User: The target is the cyclophilin-like domain-containing protein from Ructibacterium gallinarum.

Target sequence: MKETNDSDNIVKITVNGHTFTAVLYDNDTAKAFKAMLPMTITMNELNRNEKYYYFDSSFPTDSTRPGTMKEGDLMLYGSSCLVLFYETFQSSYNYTKIGYIDDTAGLKNALGSGNVTVTYE

Starting nanobody, numbered sequentially along the chain: QVQLQESGGGLVQPGGSLRLSCAASGSTSSIFETGWYRQAPGKQREQVATINKAGGTNYADSVKGRFTISRDNAKNTVYLQMNSLKPEDTAVYYCNALSVEGDIGFQESWGQGTQVTVSS

Here is the predicted structure of the unmutated complex.
Amino acid sequence: MKETNDSDNIVKITVNGHTFTAVLYDNDTAKAFKAMLPMTITMNELNRNEKYYYFDSSFPTDSTRPGTMKEGDLMLYGSSCLVLFYETFQSSYNYTKIGYIDDTAGLKNALGSGNVTVTYE
Amino acid sequence: QVQLQESGGGLVQPGGSLRLSCAASGSTSSIFETGWYRQAPGKQREQVATINKAGGTNYADSVKGRFTISRDNAKNTVYLQMNSLKPEDTAVYYCNALSVEGDIGFQESWGQGTQVTVSS
Repeated sequence: MKETNDSDNIVKITVNGHTFTAVLYDNDTAKAFKAMLPMTITMNELNRNEKYYYFDSSFPTDSTRPGTMKEGDLMLYGSSCLVLFYETFQSSYNYTKIGYIDDTAGLKNALGSGNVTVTYE
Repeated sequence: QVQLQESGGGLVQPGGSLRLSCAASGSTSSIFETGWYRQAPGKQREQVATINKAGGTNYADSVKGRFTISRDNAKNTVYLQMNSLKPEDTAVYYCNALSVEGDIGFQESWGQGTQVTVSS
């Protein structure tokens, strides 16, 4: 039984009636992201592998090059662009880690092929 | 594609001021963030300041209160006003732009750099 502060590093992601659990990394970027929740946003489709959203505010960054982006990765591109990946692929870009979805079953189908409304809480 | 051209670098005495300009051309409507970075000899490139599409800014601690990033959308130009310059600000300053295009994805564009030298 897990009873420590799991809720402090957990985000519920709801899209098209489906719910997923993201685990946040222990970093300043993830803390700043958590502090904005709950939020419901329309995320834009990109390249059939990710959804993105521009914040008005800037976040702390610690950009690295992962090489492989994984389905369920939740990242910051630049200082204000939230990215949720739903495919696994190679990328040469730098991202700051926010979190990841631990069980991605059904994620791609729930997100669909276009822009999509997503609730983070 | 986005092309960036920096200008405004030079030699200045400590305590002086410079204004750097970064003019963008090409697919400029796809840019969501522009920033200034710097690299001193033998050091890693570091972020100095960024400005996003909504006007949100971020600054390195070492330049807060001395440097100001701003944007003129009509000219597709981003500026870095550098005041109270110190010898440790000596570096090549690079402009960068982050953009997103639906059939290409995310892109990072870099200028060639402009030298700033603060000599005591």

Reply: All structures and outcomes here come from computational prediction, not from laboratory measurement.

User: What does L98→I in the binder's CDR3 do?

Reply: The modelled interaction gets weaker. L98 rests against the target's Y77, and the mutant has no reliable predicted placement. Isoleucine is just as hydrophobic but branches nearer the backbone, so shape may matter beside this ring.

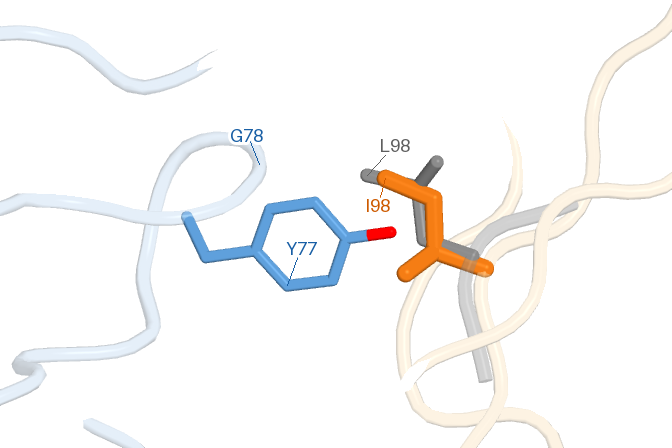
L98→I near target Y77 and G78, with the old side chain gray, the new one orange and target residues blue. Only one of the repeated predictions is pictured each time, with dashes for its possible hydrogen bonds; a bond that most other predictions lack is treated as absent in the text.

User: What about I104→N + F106→L, both in CDR3?

Reply: This pair makes the modelled interaction much weaker, and the binding arrangement becomes uncertain. I104 only grazes target N47, but F106 lies among the target's L46, Y52, Y77, C81, V83 and Y93, with a backbone hydrogen bond to Y93. Removing a ring from that largely hydrophobic patch could be costly, though this mutant cannot separate the replacements.

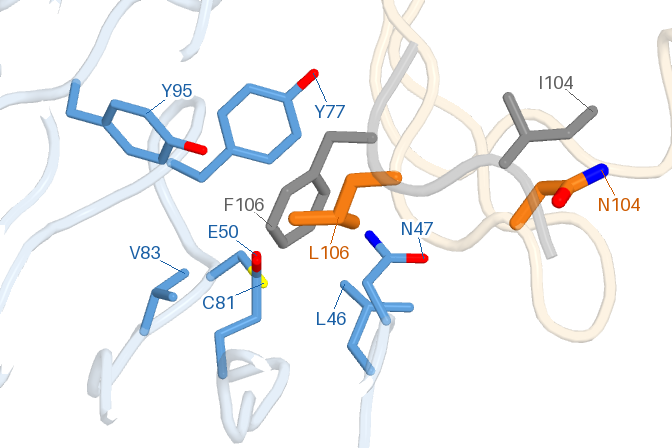
I104→N + F106→L, with target residues including L46, N47 and Y77.

User: And E33→L in CDR1?

Reply: The modelled interaction weakens sharply. E33 sits against the target's G78 and S79, hydrogen bonding to S79, including its backbone. Leucine's side chain cannot make such bonds, which may be why the mutant finds no dependable fit.

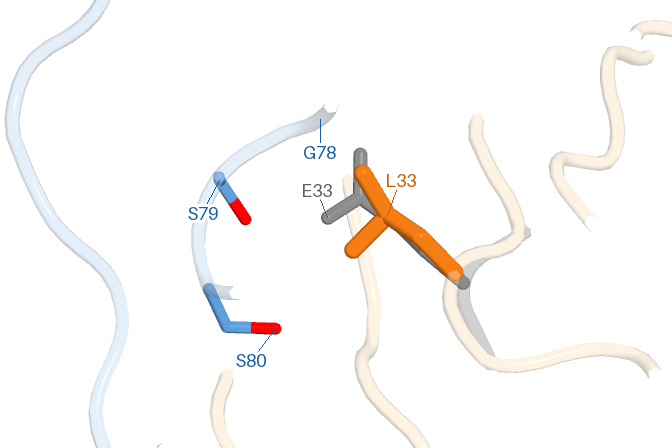
E33→L laid onto the earlier design's pose, beside target G78, S79 and S80.

User: How does A54→N + V100→Y fare?

Reply: The modelled interaction is far weaker, with no trustworthy placement. In CDR2, A54 touches target D56, while in CDR3, V100 meets target L46 and Y52. Both replacements add bulk and polarity, so crowding is plausible, but either could be responsible.

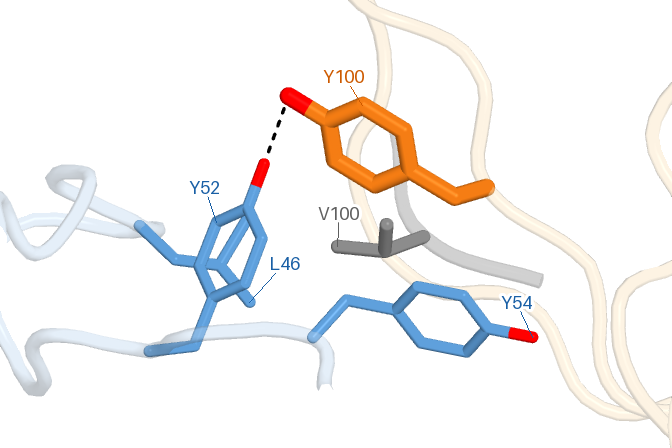
V100→Y with target L46, Y52 and Y54.

User: What happens with F106→L alone?

Reply: It weakens the modelled interaction, though less than when paired with I104→N. The prediction again cannot place the binder with confidence. Leucine probably covers the patch around target L46, Y77 and Y93 less well than a broad ring. The comparison suggests that I104→N added a cost of its own.

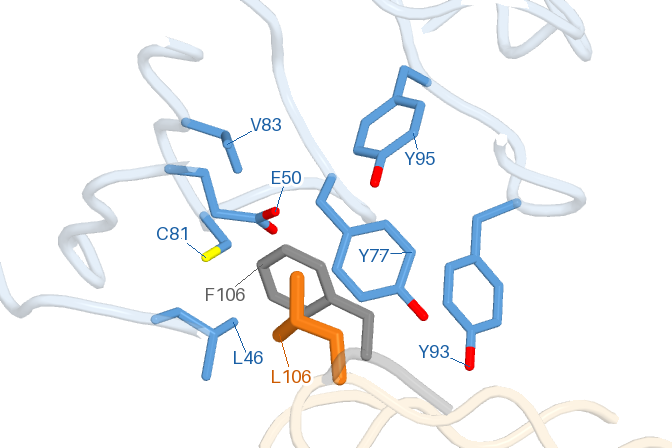
F106→L among target residues including L46, Y77, V83 and Y93.

User: What comes of F32→L + G105→R?

Reply: A weaker modelled interaction, and an unresolved binding position. F32 in CDR1 nestles against the target's Y54, Y77 and C81, whereas G105 in CDR3 just brushes target L46 and N47. Lost aromatic packing or a bulky charge in place of a flexible glycine could each explain it.

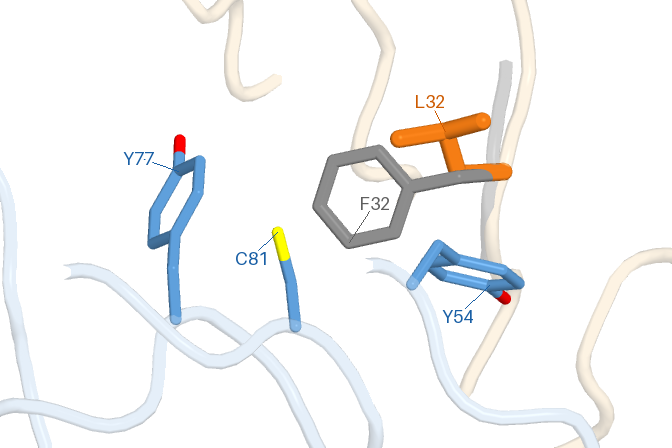
F32→L against target Y54, Y77 and C81.

User: And F106→Y?

Reply: The modelled interaction gets stronger, making this mutant the current lead. Tyrosine keeps contact with the target's L46, Y77 and Y93, along with the backbone bond to Y93. It gives up target Y52, C81 and V83, but now touches and hydrogen bonds to E50 and Y95. The likely advantage is a ring for packing with a hydroxyl for nearby polar groups. Elsewhere, binder N52 gains a bond to target S58, and binder V100 gains contact with target Y77 and a backbone bond to target Y54.

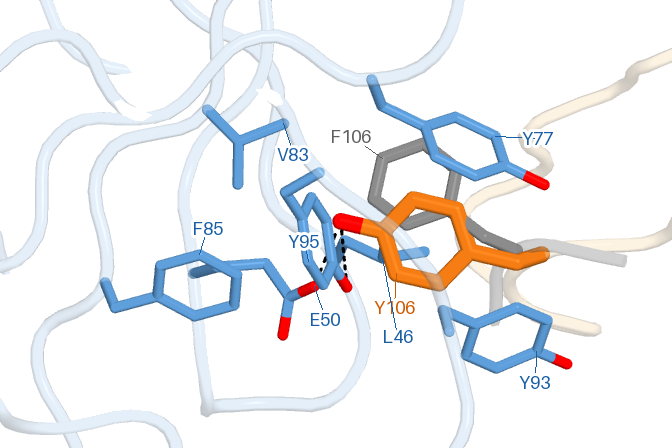
F106→Y with target residues including L46, E50, Y77, Y93 and Y95.

User: What does N52→Q in CDR2 do to that design?

Reply: Against the current lead, the modelled interaction is weaker. Binder N52 hydrogen bonds to the target's D56 backbone, S58 and S80. Glutamine keeps the serine bonds, adds one to S79 and touches D56 and S57, but loses the backbone bond. Binder G56 also loses its bond to target S58, and V100 loses the contacts it had just gained. The longer amide may nudge the binder out of register.

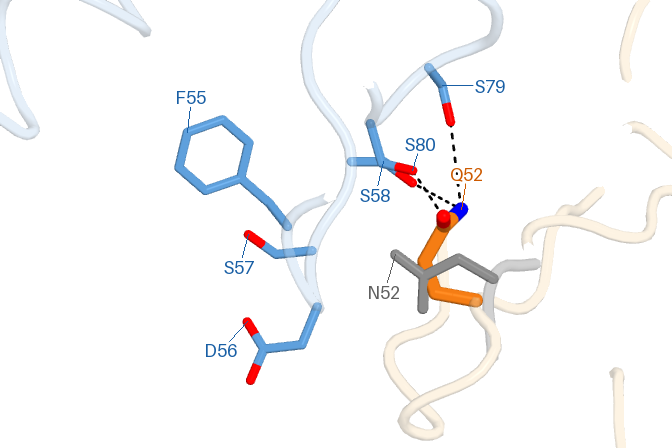
N52→Q near target residues including D56, S58, S79 and S80.

User: How about T57→K + L98→M?

Reply: Together they strengthen the modelled interaction, and both carry forward into the current lead. Binder position 57, in CDR2, scarcely reaches target S58 before or after. M98 retains target Y77 and adds G78, perhaps because an unbranched chain adapts to that surface. Binder E33 gains bonds to target S80, including its backbone, while Y106 stops packing against target E50. Neither replacement appears alone, so the credit cannot be divided.

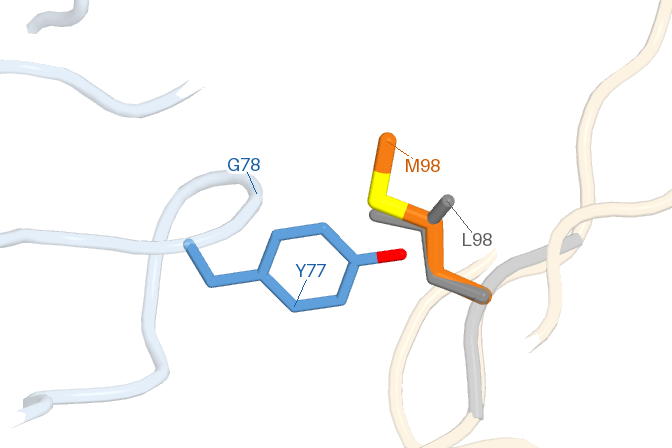
L98→M beside target Y77 and G78.

User: What is the effect of E33→L + Q107→M?

Reply: The modelled interaction falls off steeply, leaving no credible arrangement. In the current lead, E33 hydrogen bonds to the target's S79 backbone and S80, while Q107 in CDR3 hardly meets target Y77. E33→L was already very damaging alone, so the lost polar group is the likelier cause, though Q107→M may contribute.

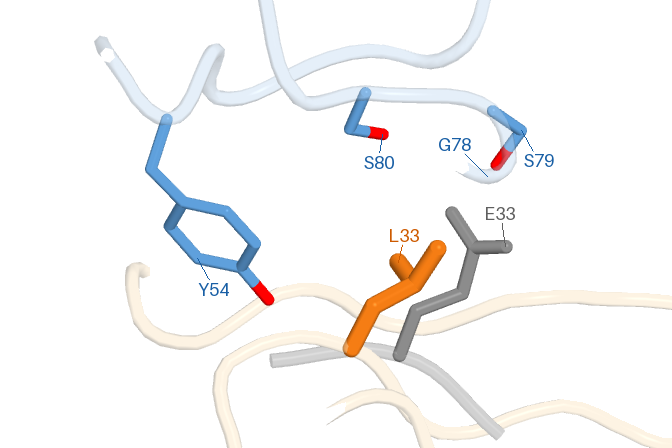
E33→L near target Y54, G78, S79 and S80.

User: And G56→S in CDR2?

Reply: The result is a much weaker modelled interaction. Binder G56 bonds through its backbone to target S58. Serine touches target S57 and bonds to the S58 backbone, but binder N52 loses its bond to S58, and E33 trades its S80 bonds for another to S79. Glycine may permit a loop shape or close approach that keeps this network aligned.

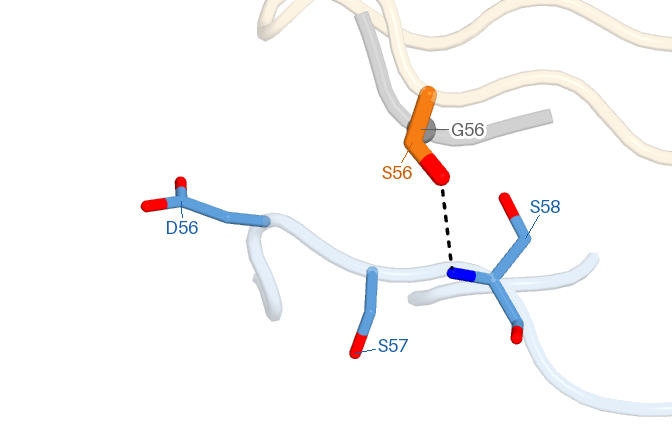
G56→S beside target D56, S57 and S58.

User: Where does M98→W + Y106→M leave things?

Reply: With a far weaker modelled interaction and no settled placement. Tryptophan may be too large where M98 meets target Y77 and G78. Methionine at 106 lacks both the ring that meets target L46, Y77 and Y93 and the hydroxyl suited to E50 and Y95. Either replacement, or both, could account for the loss.

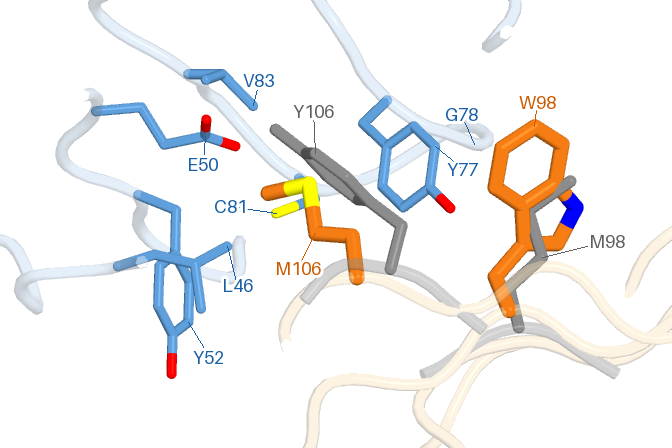
M98→W + Y106→M, with target residues including L46, E50, Y77 and G78.

User: What about F32→K?

Reply: The modelled interaction becomes much weaker. Of phenylalanine's target partners, Y54, Y77 and C81, lysine keeps only Y54, and the binder shifts. E33 loses its bonds to target S80, and binder T50 its bond to target S79. New contacts, including binder Q47 with target S63 and Y106 with target Y52, do not compensate. A flexible, charged chain seems a poor substitute for a ring on this surface.

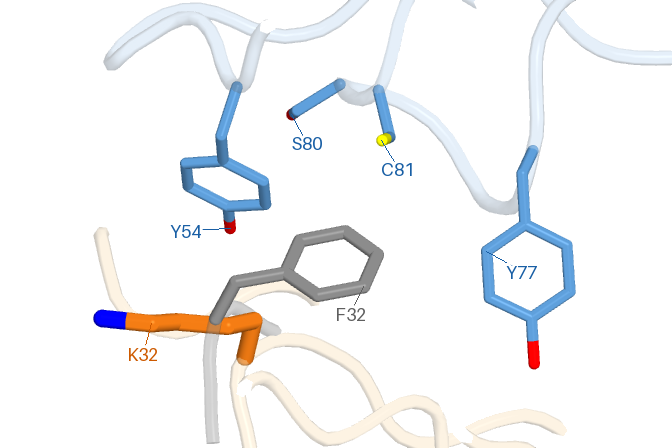
F32→K with target Y54, Y77, S80 and C81.

User: How does A54→G turn out?

Reply: It greatly weakens the modelled interaction. Without its methyl group, binder position 54 almost loses touch with target D56. Bonds from binder E33, Q47 and T50 to the target's S80 backbone, T61 and S79, respectively, disappear, although E33 gains one to target S79 and N52 one to the target's S57 backbone. Alanine may provide both a snug contact and some restraint on CDR2.

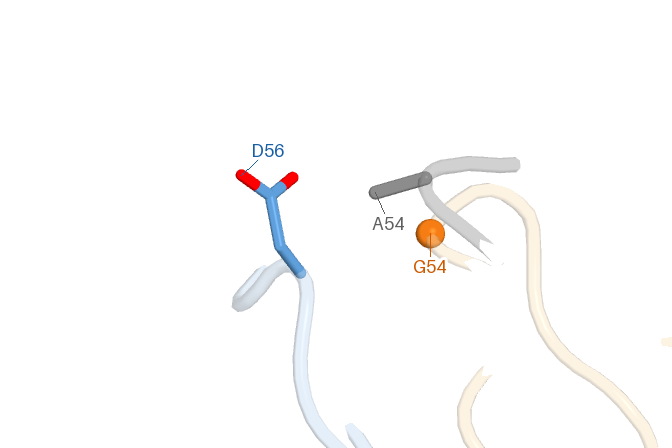
A54→G next to target D56.

User: And V100→L?

Reply: The modelled interaction grows stronger, so this replacement joins the current lead. Leucine keeps the packing against target L46, Y52 and Y77 and the backbone bond to target Y54, though it no longer packs against Y54. Binder G102 gains a backbone bond to target Y52, and Y106 regains packing with target E50 while losing its backbone bond to Y93. The slightly longer side chain may seat CDR3 better, but these mixed exchanges do not fully explain the gain.

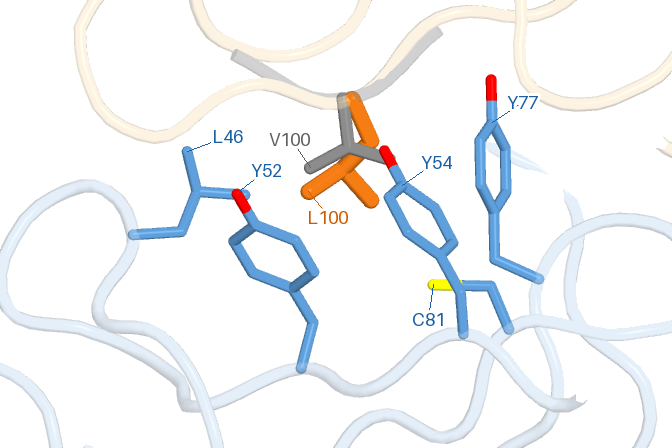
V100→L among target L46, Y52, Y54, Y77 and C81.

User: Which design is best overall?

Reply: The one carrying T57→K + L98→M + V100→L + F106→Y. Its modelled interaction is far stronger than the starting nanobody's, and its interface is predicted with confidence.

Final sequence: QVQLQESGGGLVQPGGSLRLSCAASGSTSSIFETGWYRQAPGKQREQVATINKAGGKNYADSVKGRFTISRDNAKNTVYLQMNSLKPEDTAVYYCNAMSLEGDIGYQESWGQGTQVTVSS

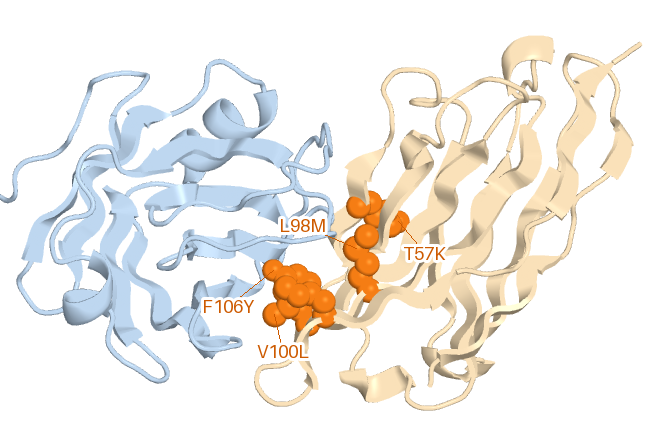
The whole final complex, with the target pale blue, the binder pale orange and side chains that differ from the start as orange spheres.

User: What does this target want from a binder?

Reply: The predictions favor well-fitted hydrophobic side chains around the target's Y77 and its neighbors L46, Y52 and Y54. On the binder, that means phenylalanine at 32, leucine at 100 and tyrosine at 106, which also hydrogen bonds to target E50 and Y95. Methionine appears to suit 98, though it arrived together with K57. Binder E108 adds a bond to target Y77.

Along the target's loops, the predictions favor precisely placed polar groups. Binder E33 bonds to target S79 and S80, and the short amide of binder N52 reaches target S58, S80 and the F55 and D56 backbone. The binder's framework Q47 and CDR2 T50 and N58 extend this network to target T61, S79 and F59. CDR2 fares best with alanine at 54 and glycine at 56.

The predictions disfavor losing the ring at binder position 32 or 106, making 33 hydrophobic, lengthening 52, trimming 54, adding a side chain at 56 or placing isoleucine at 98. Large aromatics at 98 and 100 are also suspect, although each appears only alongside another replacement.